# An antibody Fv against an HNH domain-containing protein

This site poses a problem of mixed chemistry. The target, an HNH domain-containing protein, presents helices and loops on which lysines, arginines and aspartates lie among amides, tyrosines and leucines. A binder must cover the oily surfaces while leaving polar groups with a partner or access to water.

Target sequence: MHKCSRCGEEDPCKFYGHKKTICGKCHNEYTMNLGRQKRQYAVDKLGGKCINCGFDKWIVSLDIHHLDPKIKDSKFAQMRGWSLQRIDNEIKNCVLLCRNCHAAVHAGLLELP

Starting Fv: VH: EVKLDETGGGLVQPGRPMKLSCVASGFDVDEYIVNWVRQSPEKGLEWVAQIEGASDDPETYYSDSVKGRFTISRDDSKSSVYLQMNNLRVEDMGIYYCTGEEYYEDYWGQGTSVTVSS VL: DVVMTQTPLSLPVSLGDQASISCRSSQSFSEKYPEFGPRWYLQKPGQSPKVLIYKTSERASGVPDRFSGSGSGTDFTLKISRVEAEDLGVYFCSQELVSPPTFGGGTKLEIK

Backbone model:
């Protein structure tokens, strides 16, 4: 019998696959929130601010920049599905840059310190 | 209903191998993180190994005490996760649980006992 | 590794008593990632551990409201407002924020 433990939804059509204890809406909210927390975790582990200019006001404006793109995990865009251990290993090759500094680095206008 | 069922334990001599199996039902082993955790009177609950829920080339992780000797793997077509244990030592003795996480629930199997004795 | 230190190791009670179990972490937990806050488990005799509390204070499905979790930083507490016979067993706290995942040494809740 389907019943969402978060919101009480019971319509089987509102559940993904064989899931019976969390509906699609609550599942999506959980995964989005988890993704935000994993990103906050990664940003904090990398020092919480742009290494070039020190910007730290909004996490949304900080990019995780890979120092060696050859060892970048090809699934990095899907990091919200990763374990914290996988994130820890990947960010060893990363620094934080604000969006302005990140764009400048990619354009060849800024060399990292 | 989620069920995890461990098998493969028993008595083994030091230095010999053993393979544990964990069969999952109601739970997709390729969507969720699966761990092996062992329990002994001396060390309590101790994480052993983890396999991620990526559908291809999943990352695996090991405690330092088993690294190089144990291998976690899975067979999605059988809904199963395995722990290959090579060169077993007396300190590897205990009850081995496979565990899975789905949202606000952790699922643990009933455990399978591993005894390492000559 | 993050050490999770539980006290007491043994907690004798009478049925109906309040019970309080402490777990102290060797590293601080940030409230920025509450989904990775400590968990609490009960292992009844002859059974595997079962989760009671996620993320410091969220009860798992089917867990009675006499169980409550609280805490922040390094100090976390599990409370049982009125102990029933089905609550007896060994309680564990755990963390998975910092790899590897680690568990407390356990607290045995038992009848006086």
């Amino acid at each position: 019998m389907h019943k969402c433990s978060r919101c009480g939804e019971e319509d089987p059509c509102k559940f993904y696959g064989h899931k019976k204890t969390i509906c699609g809406k609550c599942h999506n909210e959980y995964t989005m929130n988890l993704g935000r927390q994993k990103r906050q975790y990664a940003v904090d582990k990398l020092g919480g601010k742009c290494i070039n200019c020190g910007f730290d006001k909004w996490i949304v404006s900080l990019d995780i920049h890979h120092l060696d793109p050859k060892i970048k995990d090809s699934k990095f865009a899907q990091m919200r599905g990763w374990s914290l251990q996988r994130i820890d290993n990947e960010i060893k090759n990363c620094v934080l840059l604000c969006r302005n500094c990140h764009a400048a680095v990619h354009a060849g206008l800024l060399e990292l310190p | 209903e989620v069920k995890l069922d461990e098998t493969g334990g028993g008595l083994v001599q030091p230095g010999r191998p053993m393979k544990l199996s964990c069969v999952a039902s109601g739970f997709d082993v390729d969507e969720y993180i699966v761990n092996w955790v062992r329990q002994s009177p001396e060390k309590g609950l101790e994480w052993v190994a983890q396999i991620e829920g990526a559908s291809d080339d999943p990352e695996t992780y090991y405690s330092d005490s088993v690294k190089g000797r144990f291998t976690i793997s899975r067979d999605d077509s059988k809904s199963s996760v395995y722990l290959q244990m090579n060169n077993l030592r007396v300190e590897d003795m205990g009850i081995y649980y496979c565990t899975g996480e789905e949202y606000y629930e952790d699922y643990w199997g009933q455990g399978t006992s591993v005894t390492v004795s000559s | 590794d993050v050490v999770m230190t539980q006290t007491p190791l043994s907690l004798p009670v009478s049925l109906g008593d309040q019970a309080s179990i402490s777990c102290r972490s060797s590293q601080s937990f940030s409230e920025k990632y509450p989904e990775f806050g400590p968990r609490w488990y009960l292992q009844k005799p002859g059974q595997s551990p079962k989760v009671l509390i996620y993320k410091t204070s969220e009860r798992a499905s089917g867990v009675p409201d006499r169980f409550s979790g609280s805490g922040s930083g390094t100090d976390f507490t599990l409370k049982i407002s009125r102990v029933e016979a089905e609550d007896l067993g060994v309680y564990f706290c755990s963390q998975e924020l910092v790899s590897p995942p680690t568990f407390g040494g356990g607290t045995k809740l038992e009848i006086k």

The binder's residues are marked VH or VL and numbered sequentially along each chain, rather than by an antibody scheme. All structures and effects on binding here are computed, not measured. Each variant is made from the running best and compared with it.

## The VL loops and the target's helices

Problem: What comes of replacing VH glycine 26 to tyrosine, VH aspartate 28 to methionine, VL tyrosine 33 to phenylalanine and VL leucine 97 to valine?

Solution: The combination is predicted to impair binding. In the starting design, VL Tyr33 lies against the target's Gln37, Gln40, Tyr41 and Asp44 and hydrogen-bonds to Asp44, a bond phenylalanine cannot make. VL Leu97 touches target Tyr41, VH Asp28 touches target His18, and VH Gly26 has no steady partner. The variant has no reliable placement, and blame cannot be apportioned.

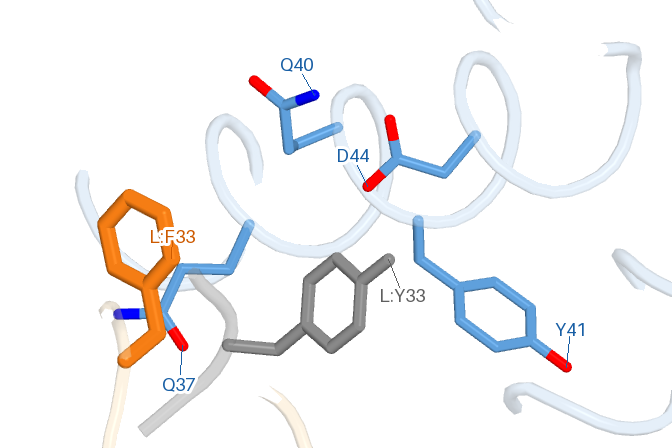
VL tyrosine 33 to phenylalanine, overlaid on the earlier pose near Gln37, Gln40, Tyr41 and Asp44, with the old side chain gray, the new one orange and target residues blue. These views use one predicted model apiece and draw its polar contacts as dashes; the description keeps to bonds found in a majority of the models.

Problem: How does VL leucine 97 to tyrosine, in CDR-L3, fare alone?

Solution: It is predicted to be deleterious. Leucine rests against target Tyr41, whereas the tyrosine variant finds no dependable binding arrangement. A longer, rigid ring may fit this spot poorly.

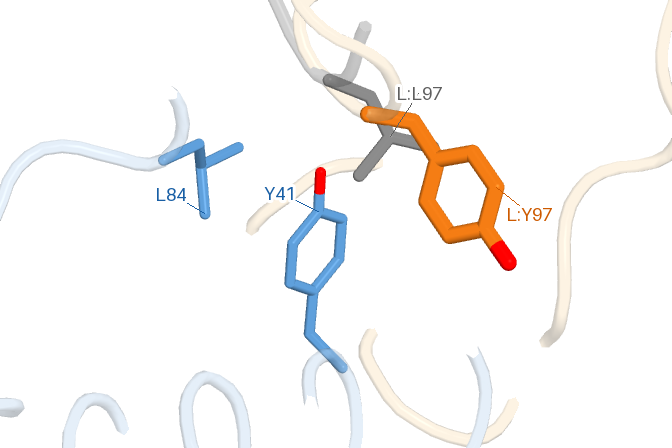
VL leucine 97 to tyrosine, with target Tyr41 and Leu84.

Problem: What is the effect of VL phenylalanine 36 to serine, in CDR-L1?

Solution: This variant is less likely to bind, by the model, and its position on the target is uncertain. The phenylalanine covers target Leu34, Lys38 and Leu84. Two leucines and a lysine's hydrocarbon stem offer an oily surface that a small, polar serine probably leaves bare.

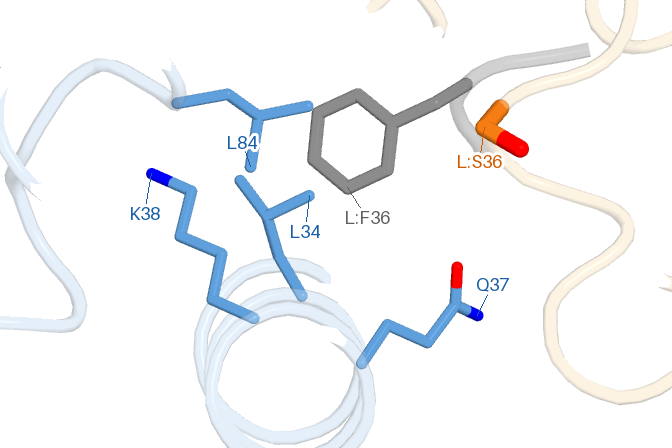
VL phenylalanine 36 to serine, overlaid on the earlier pose near target Leu34, Gln37, Lys38 and Leu84.

Problem: What about VL tyrosine 33 to isoleucine, in the same loop?

Solution: The replacement is predicted to impair binding, and no trustworthy complex emerges. Isoleucine offers neither the flat ring that lies along target Gln37, Gln40 and Tyr41 nor the hydroxyl that reaches Asp44. Hydrophobicity alone seems insufficient here.

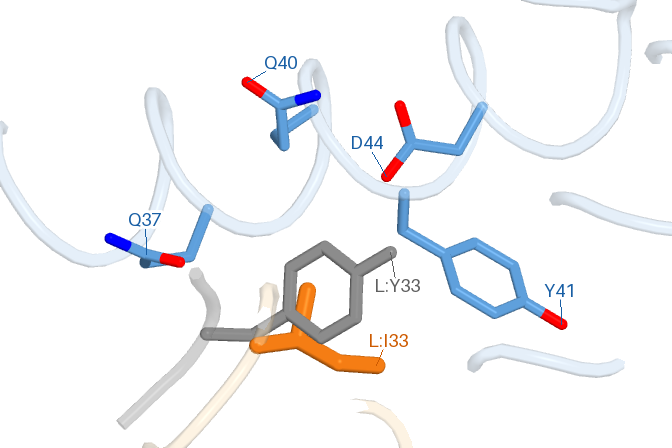
VL tyrosine 33 to isoleucine, with target Gln37, Gln40, Tyr41 and Asp44.

## The VH loops and their VL neighbors

Problem: What follows from VH glutamate 101 to aspartate with VH tyrosine 103 to asparagine, both in CDR-H3?

Solution: The pair is predicted to be deleterious. VH Tyr103 nestles against target Ile22, His27 and Tyr30, while VH Glu101 has no lasting contact. The variant cannot be placed reliably, so it is unclear whether altered packing or altered loop shape is responsible.

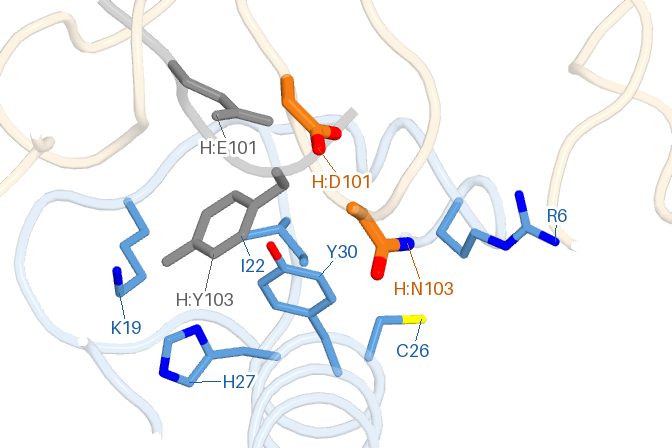
VH tyrosine 103 to asparagine and glutamate 101 to aspartate, with target residues including Ile22, His27 and Tyr30.

Problem: How does the Fv respond to VH aspartate 28 to asparagine, VH glutamate 102 to alanine, VH tyrosine 104 to aspartate and VL tyrosine 33 to tryptophan?

Solution: By the model, it becomes less likely to bind. Beforehand, VH Asp28 touches target His18, VH Glu102 forms a salt bridge with target Lys19, and VH Tyr104 lies against target Arg6 and Tyr30, hydrogen-bonding to Arg6. Alanine cannot keep that bridge, and tryptophan cannot reproduce the VL Tyr33 hydroxyl at target Asp44. With no settled pose, no single cause stands out.

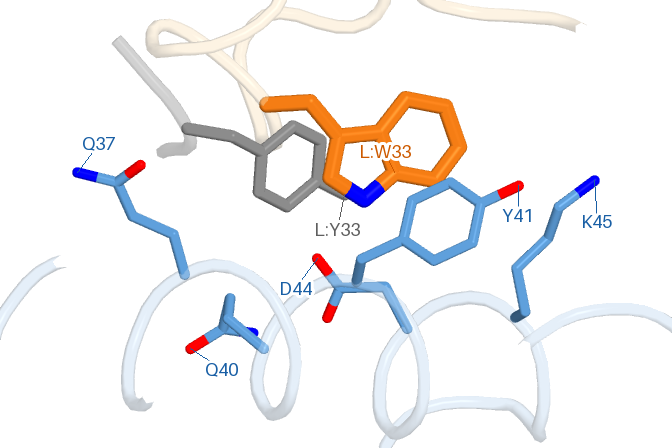
VL tyrosine 33 to tryptophan, with target Gln37, Gln40, Tyr41, Asp44 and Lys45.

Problem: What does VH glutamine 50 to isoleucine do in CDR-H2?

Solution: It is predicted to impair binding and leaves the pose unresolved. The glutamine only grazes target Ser83, so its contacts hardly explain this. A branched, nonpolar side chain may suit the neighboring hydroxyl poorly or disturb the binder's own packing.

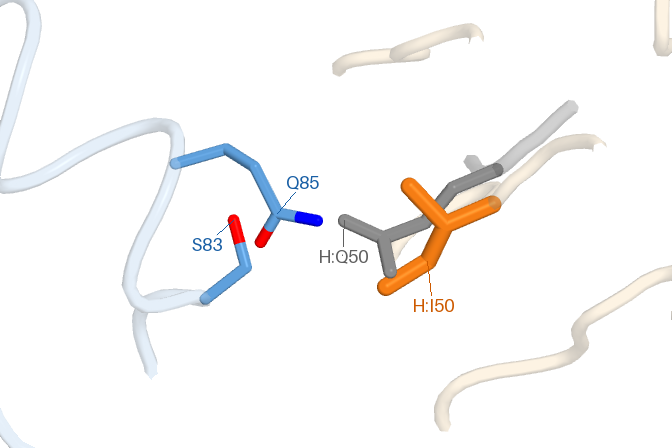
VH glutamine 50 to isoleucine, with target Ser83 and Gln85.

Problem: What happens with VH glycine 26 to proline and VH tyrosine 104 to phenylalanine?

Solution: A deleterious effect is predicted, with no credible placement of the Fv. Phenylalanine lacks the hydroxyl available for bonding to target Arg6. VH Gly26 makes no steady contact, but proline restricts the backbone and could reshape CDR-H1, so the hydroxyl cannot be assumed to matter.

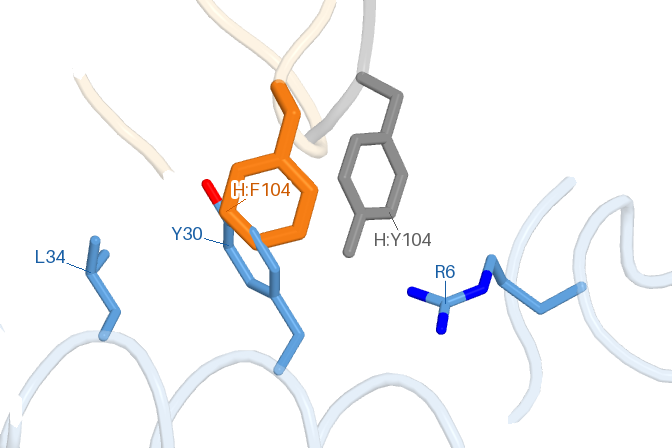
VH tyrosine 104 to phenylalanine, overlaid on the earlier pose near target Arg6, Tyr30 and Leu34.

Problem: How do VH glutamine 50 to serine and VL phenylalanine 36 to isoleucine perform together?

Solution: They are predicted to impair binding, and the complex is poorly defined. Isoleucine stays oily but may cover target Leu34, Lys38 and Leu84 less fully than a ring. Serine also shortens the side chain beside target Ser83, and either change could be responsible.

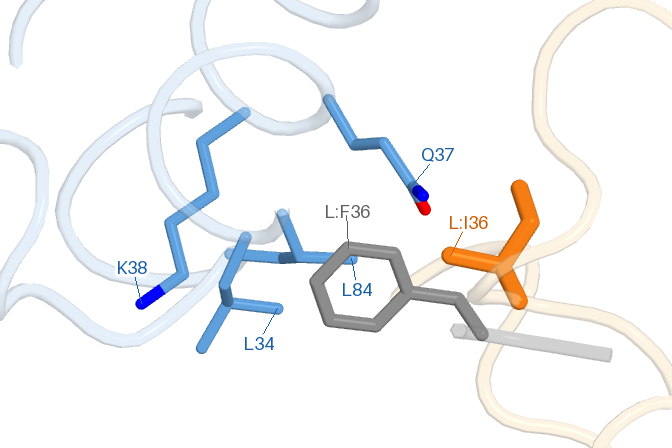
VL phenylalanine 36 to isoleucine, overlaid on the earlier pose near target Leu34, Gln37, Lys38 and Leu84.

Problem: What results from VH glycine 26 to methionine, glutamate 52 to leucine, tyrosine 103 to methionine and tyrosine 104 to isoleucine?

Solution: The model makes this variant less likely to bind and gives it no firm pose. VH Glu52 hydrogen-bonds to the side chain and backbone of target Ser83 and forms a salt bridge with Arg86. Leucine can do none of this, a plausible cost, though the glycine and both CDR-H3 rings by target Tyr30 go at the same time.

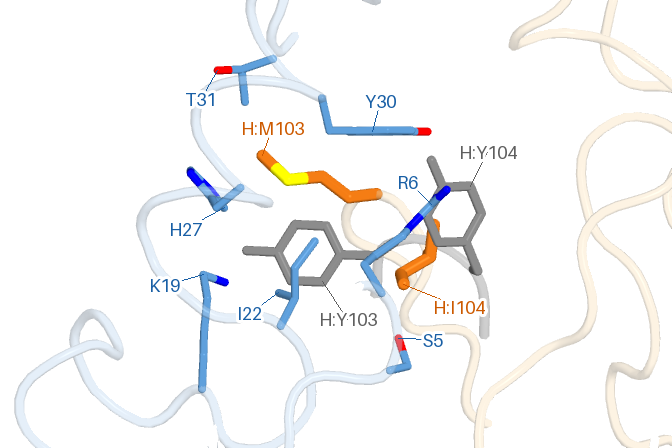
VH tyrosine 103 to methionine and tyrosine 104 to isoleucine, with target residues including Arg6, Ile22, His27 and Tyr30.

## CDR-L1 and the helix around target Gln37

Problem: What is the effect of VL glutamate 35 to asparagine?

Solution: The replacement is predicted to be beneficial, and this variant becomes the running best. Glutamate touches target Tyr30, Leu34 and Gln37, with a hydrogen bond to Asn33 and a backbone hydrogen bond to Gln37. Asparagine gives up Tyr30 and Asn33, keeps the rest and adds another hydrogen bond to Gln37. Elsewhere, VL Tyr54 gains one to target Arg6. A short, neutral amide plausibly suits these uncharged neighbors better than a carboxylate with no salt bridge.

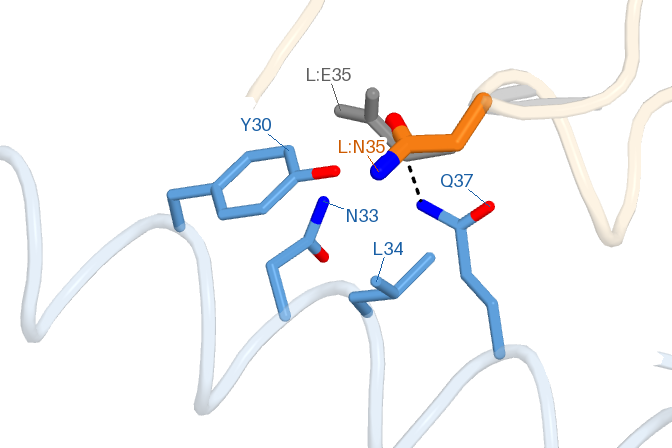
VL glutamate 35 to asparagine, with target Tyr30, Asn33, Leu34 and Gln37.

Problem: What comes of VH tyrosine 32 to lysine, together with VL tyrosine 33 to asparagine, asparagine 35 to serine and phenylalanine 36 to glutamate?

Solution: The set is predicted to be deleterious, with no convincing pose. It removes both CDR-L1 rings and the amide that bonds to target Gln37, and introduces a charge where VL Phe36 meets target Leu34 and Leu84. It also puts lysine where VH Tyr32 hydrogen-bonds to the positively charged target Lys19. Any of these could contribute.

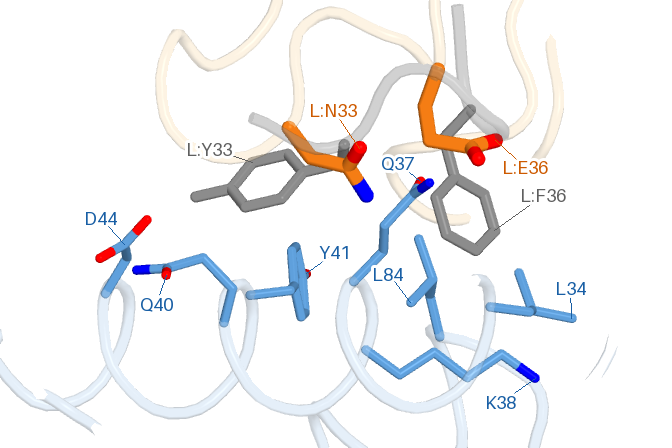
VL tyrosine 33 to asparagine and phenylalanine 36 to glutamate, overlaid on the earlier pose near target residues including Leu34, Tyr41, Asp44 and Leu84.

## CDR-H3 and the charged rim

Problem: How does VH aspartate 57 to glutamate, in CDR-H2, compare?

Solution: It is predicted to be neutral, so the running best stays. Aspartate only brushes target Lys75, and glutamate has no steady contact. Keeping the charge at such a peripheral position seems to change little.

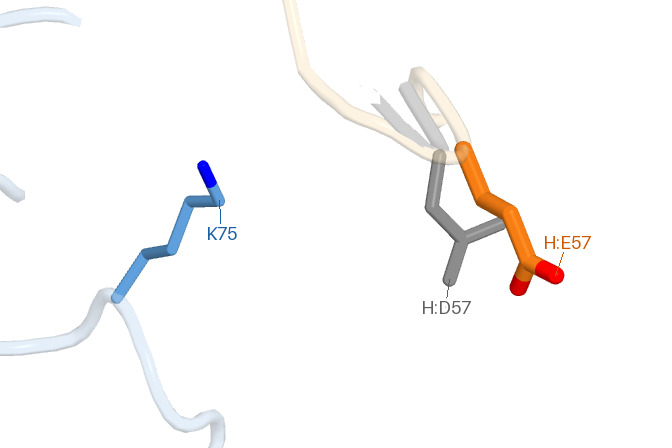
VH aspartate 57 to glutamate, with target Lys75.

Problem: What do VH tyrosine 103 to aspartate and VL lysine 32 to arginine do together?

Solution: They are predicted to improve binding, and both are carried forward. In the running best, VH Tyr103 touches target Ile22, His27 and Tyr30, with a hydrogen bond to His27 and a backbone one to Tyr30. Aspartate keeps all but the Ile22 contact, so a ring appears dispensable. VL Arg32, like the lysine, lies against target Gln40 and forms a salt bridge with Asp44. Such similar contacts do not explain the gain or assign it to either replacement.

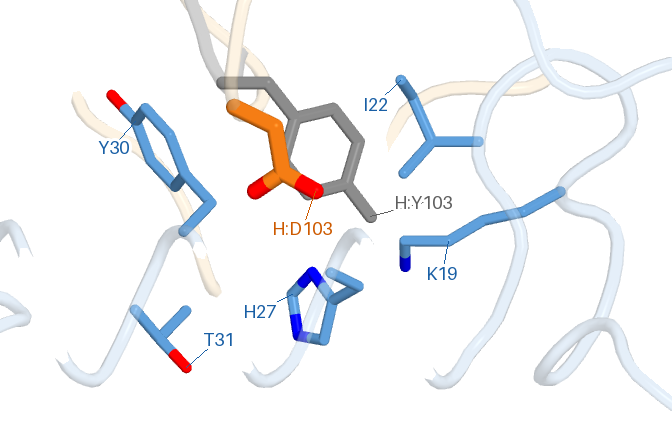
VH tyrosine 103 to aspartate, with target Lys19, Ile22, His27, Tyr30 and Thr31.

Problem: What follows from VL phenylalanine 29 to leucine and VL glutamate 58 to asparagine?

Solution: Binding is predicted to be impaired. VL position 29 has no steady contact either way, but the salt bridge from VL Glu58, in CDR-L2, to target Arg6 disappears. So do the VH Asp56 bridge to target Lys75, the VH Asp103 backbone bond to target Tyr30 and the VH Tyr104 packing on Arg6. New hydrogen bonds from VH to target Ser83, Tyr30 and Arg6 apparently do not compensate. Lost charge pairing is a plausible cause, though neither replacement is tested alone.

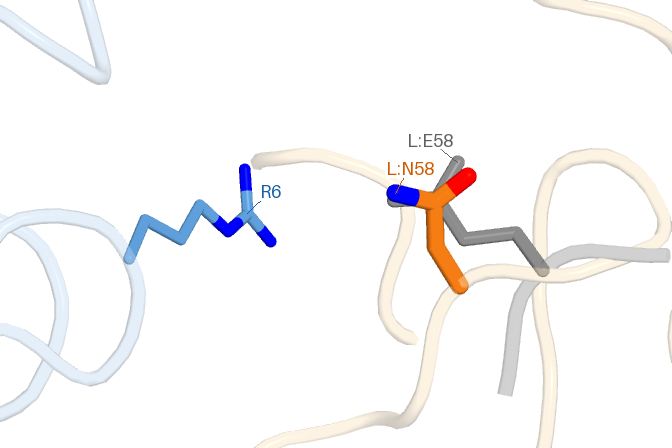
VL glutamate 58 to asparagine, with target Arg6.

Problem: How does the Fv fare with VH tyrosine 32 to asparagine, VH glutamate 101 to aspartate, VH aspartate 106 to serine and VL valine 98 to histidine?

Solution: It is more likely to bind, by the model, and becomes the running best. VH Tyr32 by now only skims target Lys19 and His27, and the other three old residues have no steady contact, nor does any of the new four. Elsewhere, VH Gln50 gains a hydrogen bond to target Ser83 and VH Asp103 reaches target Ile22, while VL Ser99 loses its hydrogen bond to target Gln85. The benefit may arise indirectly, through loop positioning.

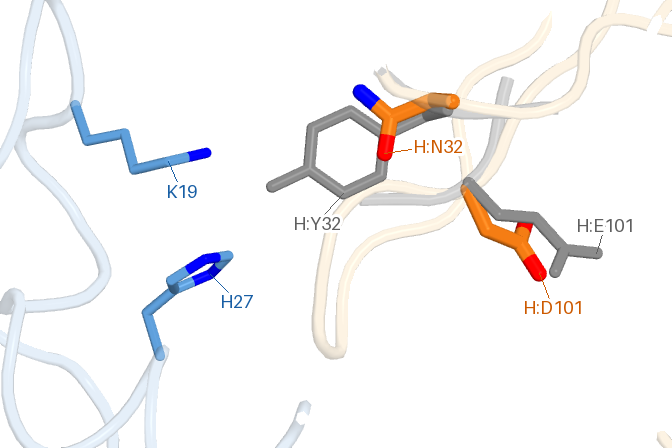
VH tyrosine 32 to asparagine and glutamate 101 to aspartate, with target Lys19 and His27.

Problem: What about VH aspartate 57 to asparagine, VH aspartate 103 to glutamine, VH tyrosine 104 to glycine and VL serine 61 to leucine?

Solution: The combination is predicted to be neutral and is not kept. VH Gln103 still touches target Ile22 and Tyr30 but loses both of the aspartate's hydrogen bonds. VH Gly104 trades packing on target Arg6 and Tyr30 for a backbone bond to Tyr30. VL Leu61 settles against target Ser5, and VH position 57 loses its faint touch on target Lys75. Target Arg6 swaps its salt bridge from VL Glu58 to VH Glu105 and gains a hydrogen bond from VL Tyr54. Gains and losses seem to balance.

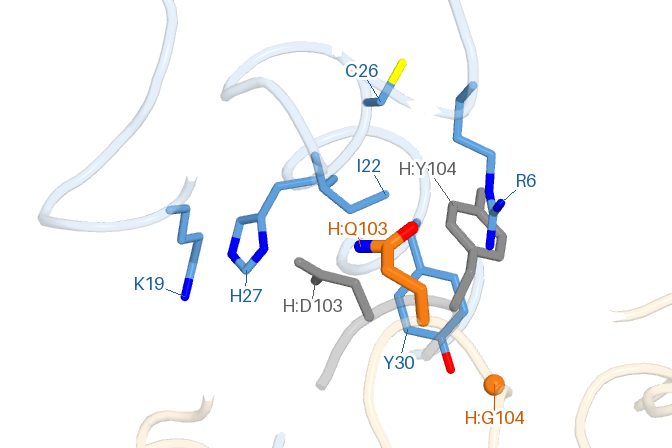
VH aspartate 103 to glutamine and tyrosine 104 to glycine, with target residues including Arg6, Ile22, His27 and Tyr30.

## The whole interface

The best design carries VH Asn32, Asp101, Asp103 and Ser106, with VL Arg32, Asn35 and His98. It is predicted to be far more likely to bind than the starting Fv, although its modelled interface is only moderately certain.

Final Fv: VH: EVKLDETGGGLVQPGRPMKLSCVASGFDVDENIVNWVRQSPEKGLEWVAQIEGASDDPETYYSDSVKGRFTISRDDSKSSVYLQMNNLRVEDMGIYYCTGDEDYESYWGQGTSVTVSS VL: DVVMTQTPLSLPVSLGDQASISCRSSQSFSERYPNFGPRWYLQKPGQSPKVLIYKTSERASGVPDRFSGSGSGTDFTLKISRVEAEDLGVYFCSQELHSPPTFGGGTKLEIK

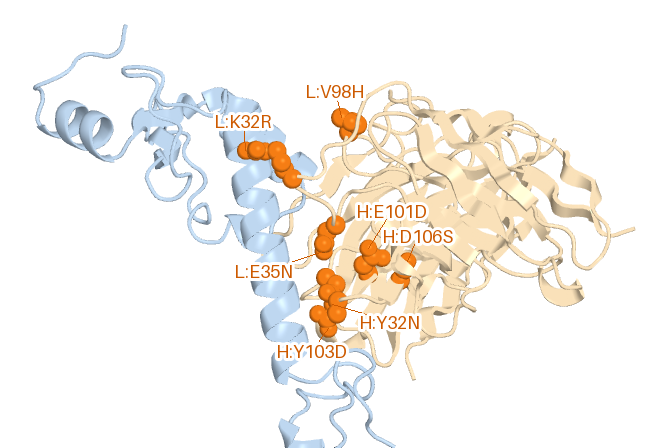
The final complex, with the target pale blue, the binder pale orange and side chains that differ from the start as orange spheres.

Along the target's helices, the predictions favor tyrosine at VL 33 for Tyr41 and Asp44, phenylalanine at VL 36 for Leu34 and Leu84, and leucine at VL 97 beside Tyr41. They also favor a neutral amide at VL 35 for target Gln37, and the best design keeps a positive charge at VL 32 for target Asp44.

Around the basic residues, the favored design places carboxylates: VH Glu102 at target Lys19, VH Asp56 at target Lys75, and VL Glu58 at target Arg6. VH Gln50 and Glu52 supply hydrogen bonds to target Ser83. VH 103 and 104 meet target Tyr30 and, in some combinations, can do so without rings.

The clearest things to avoid, by these predictions, are serine at VL 36, isoleucine at VL 33 or VH 50, and tyrosine at VL 97. Replacing VH Gly26 also calls for caution, though it is only ever changed alongside other residues.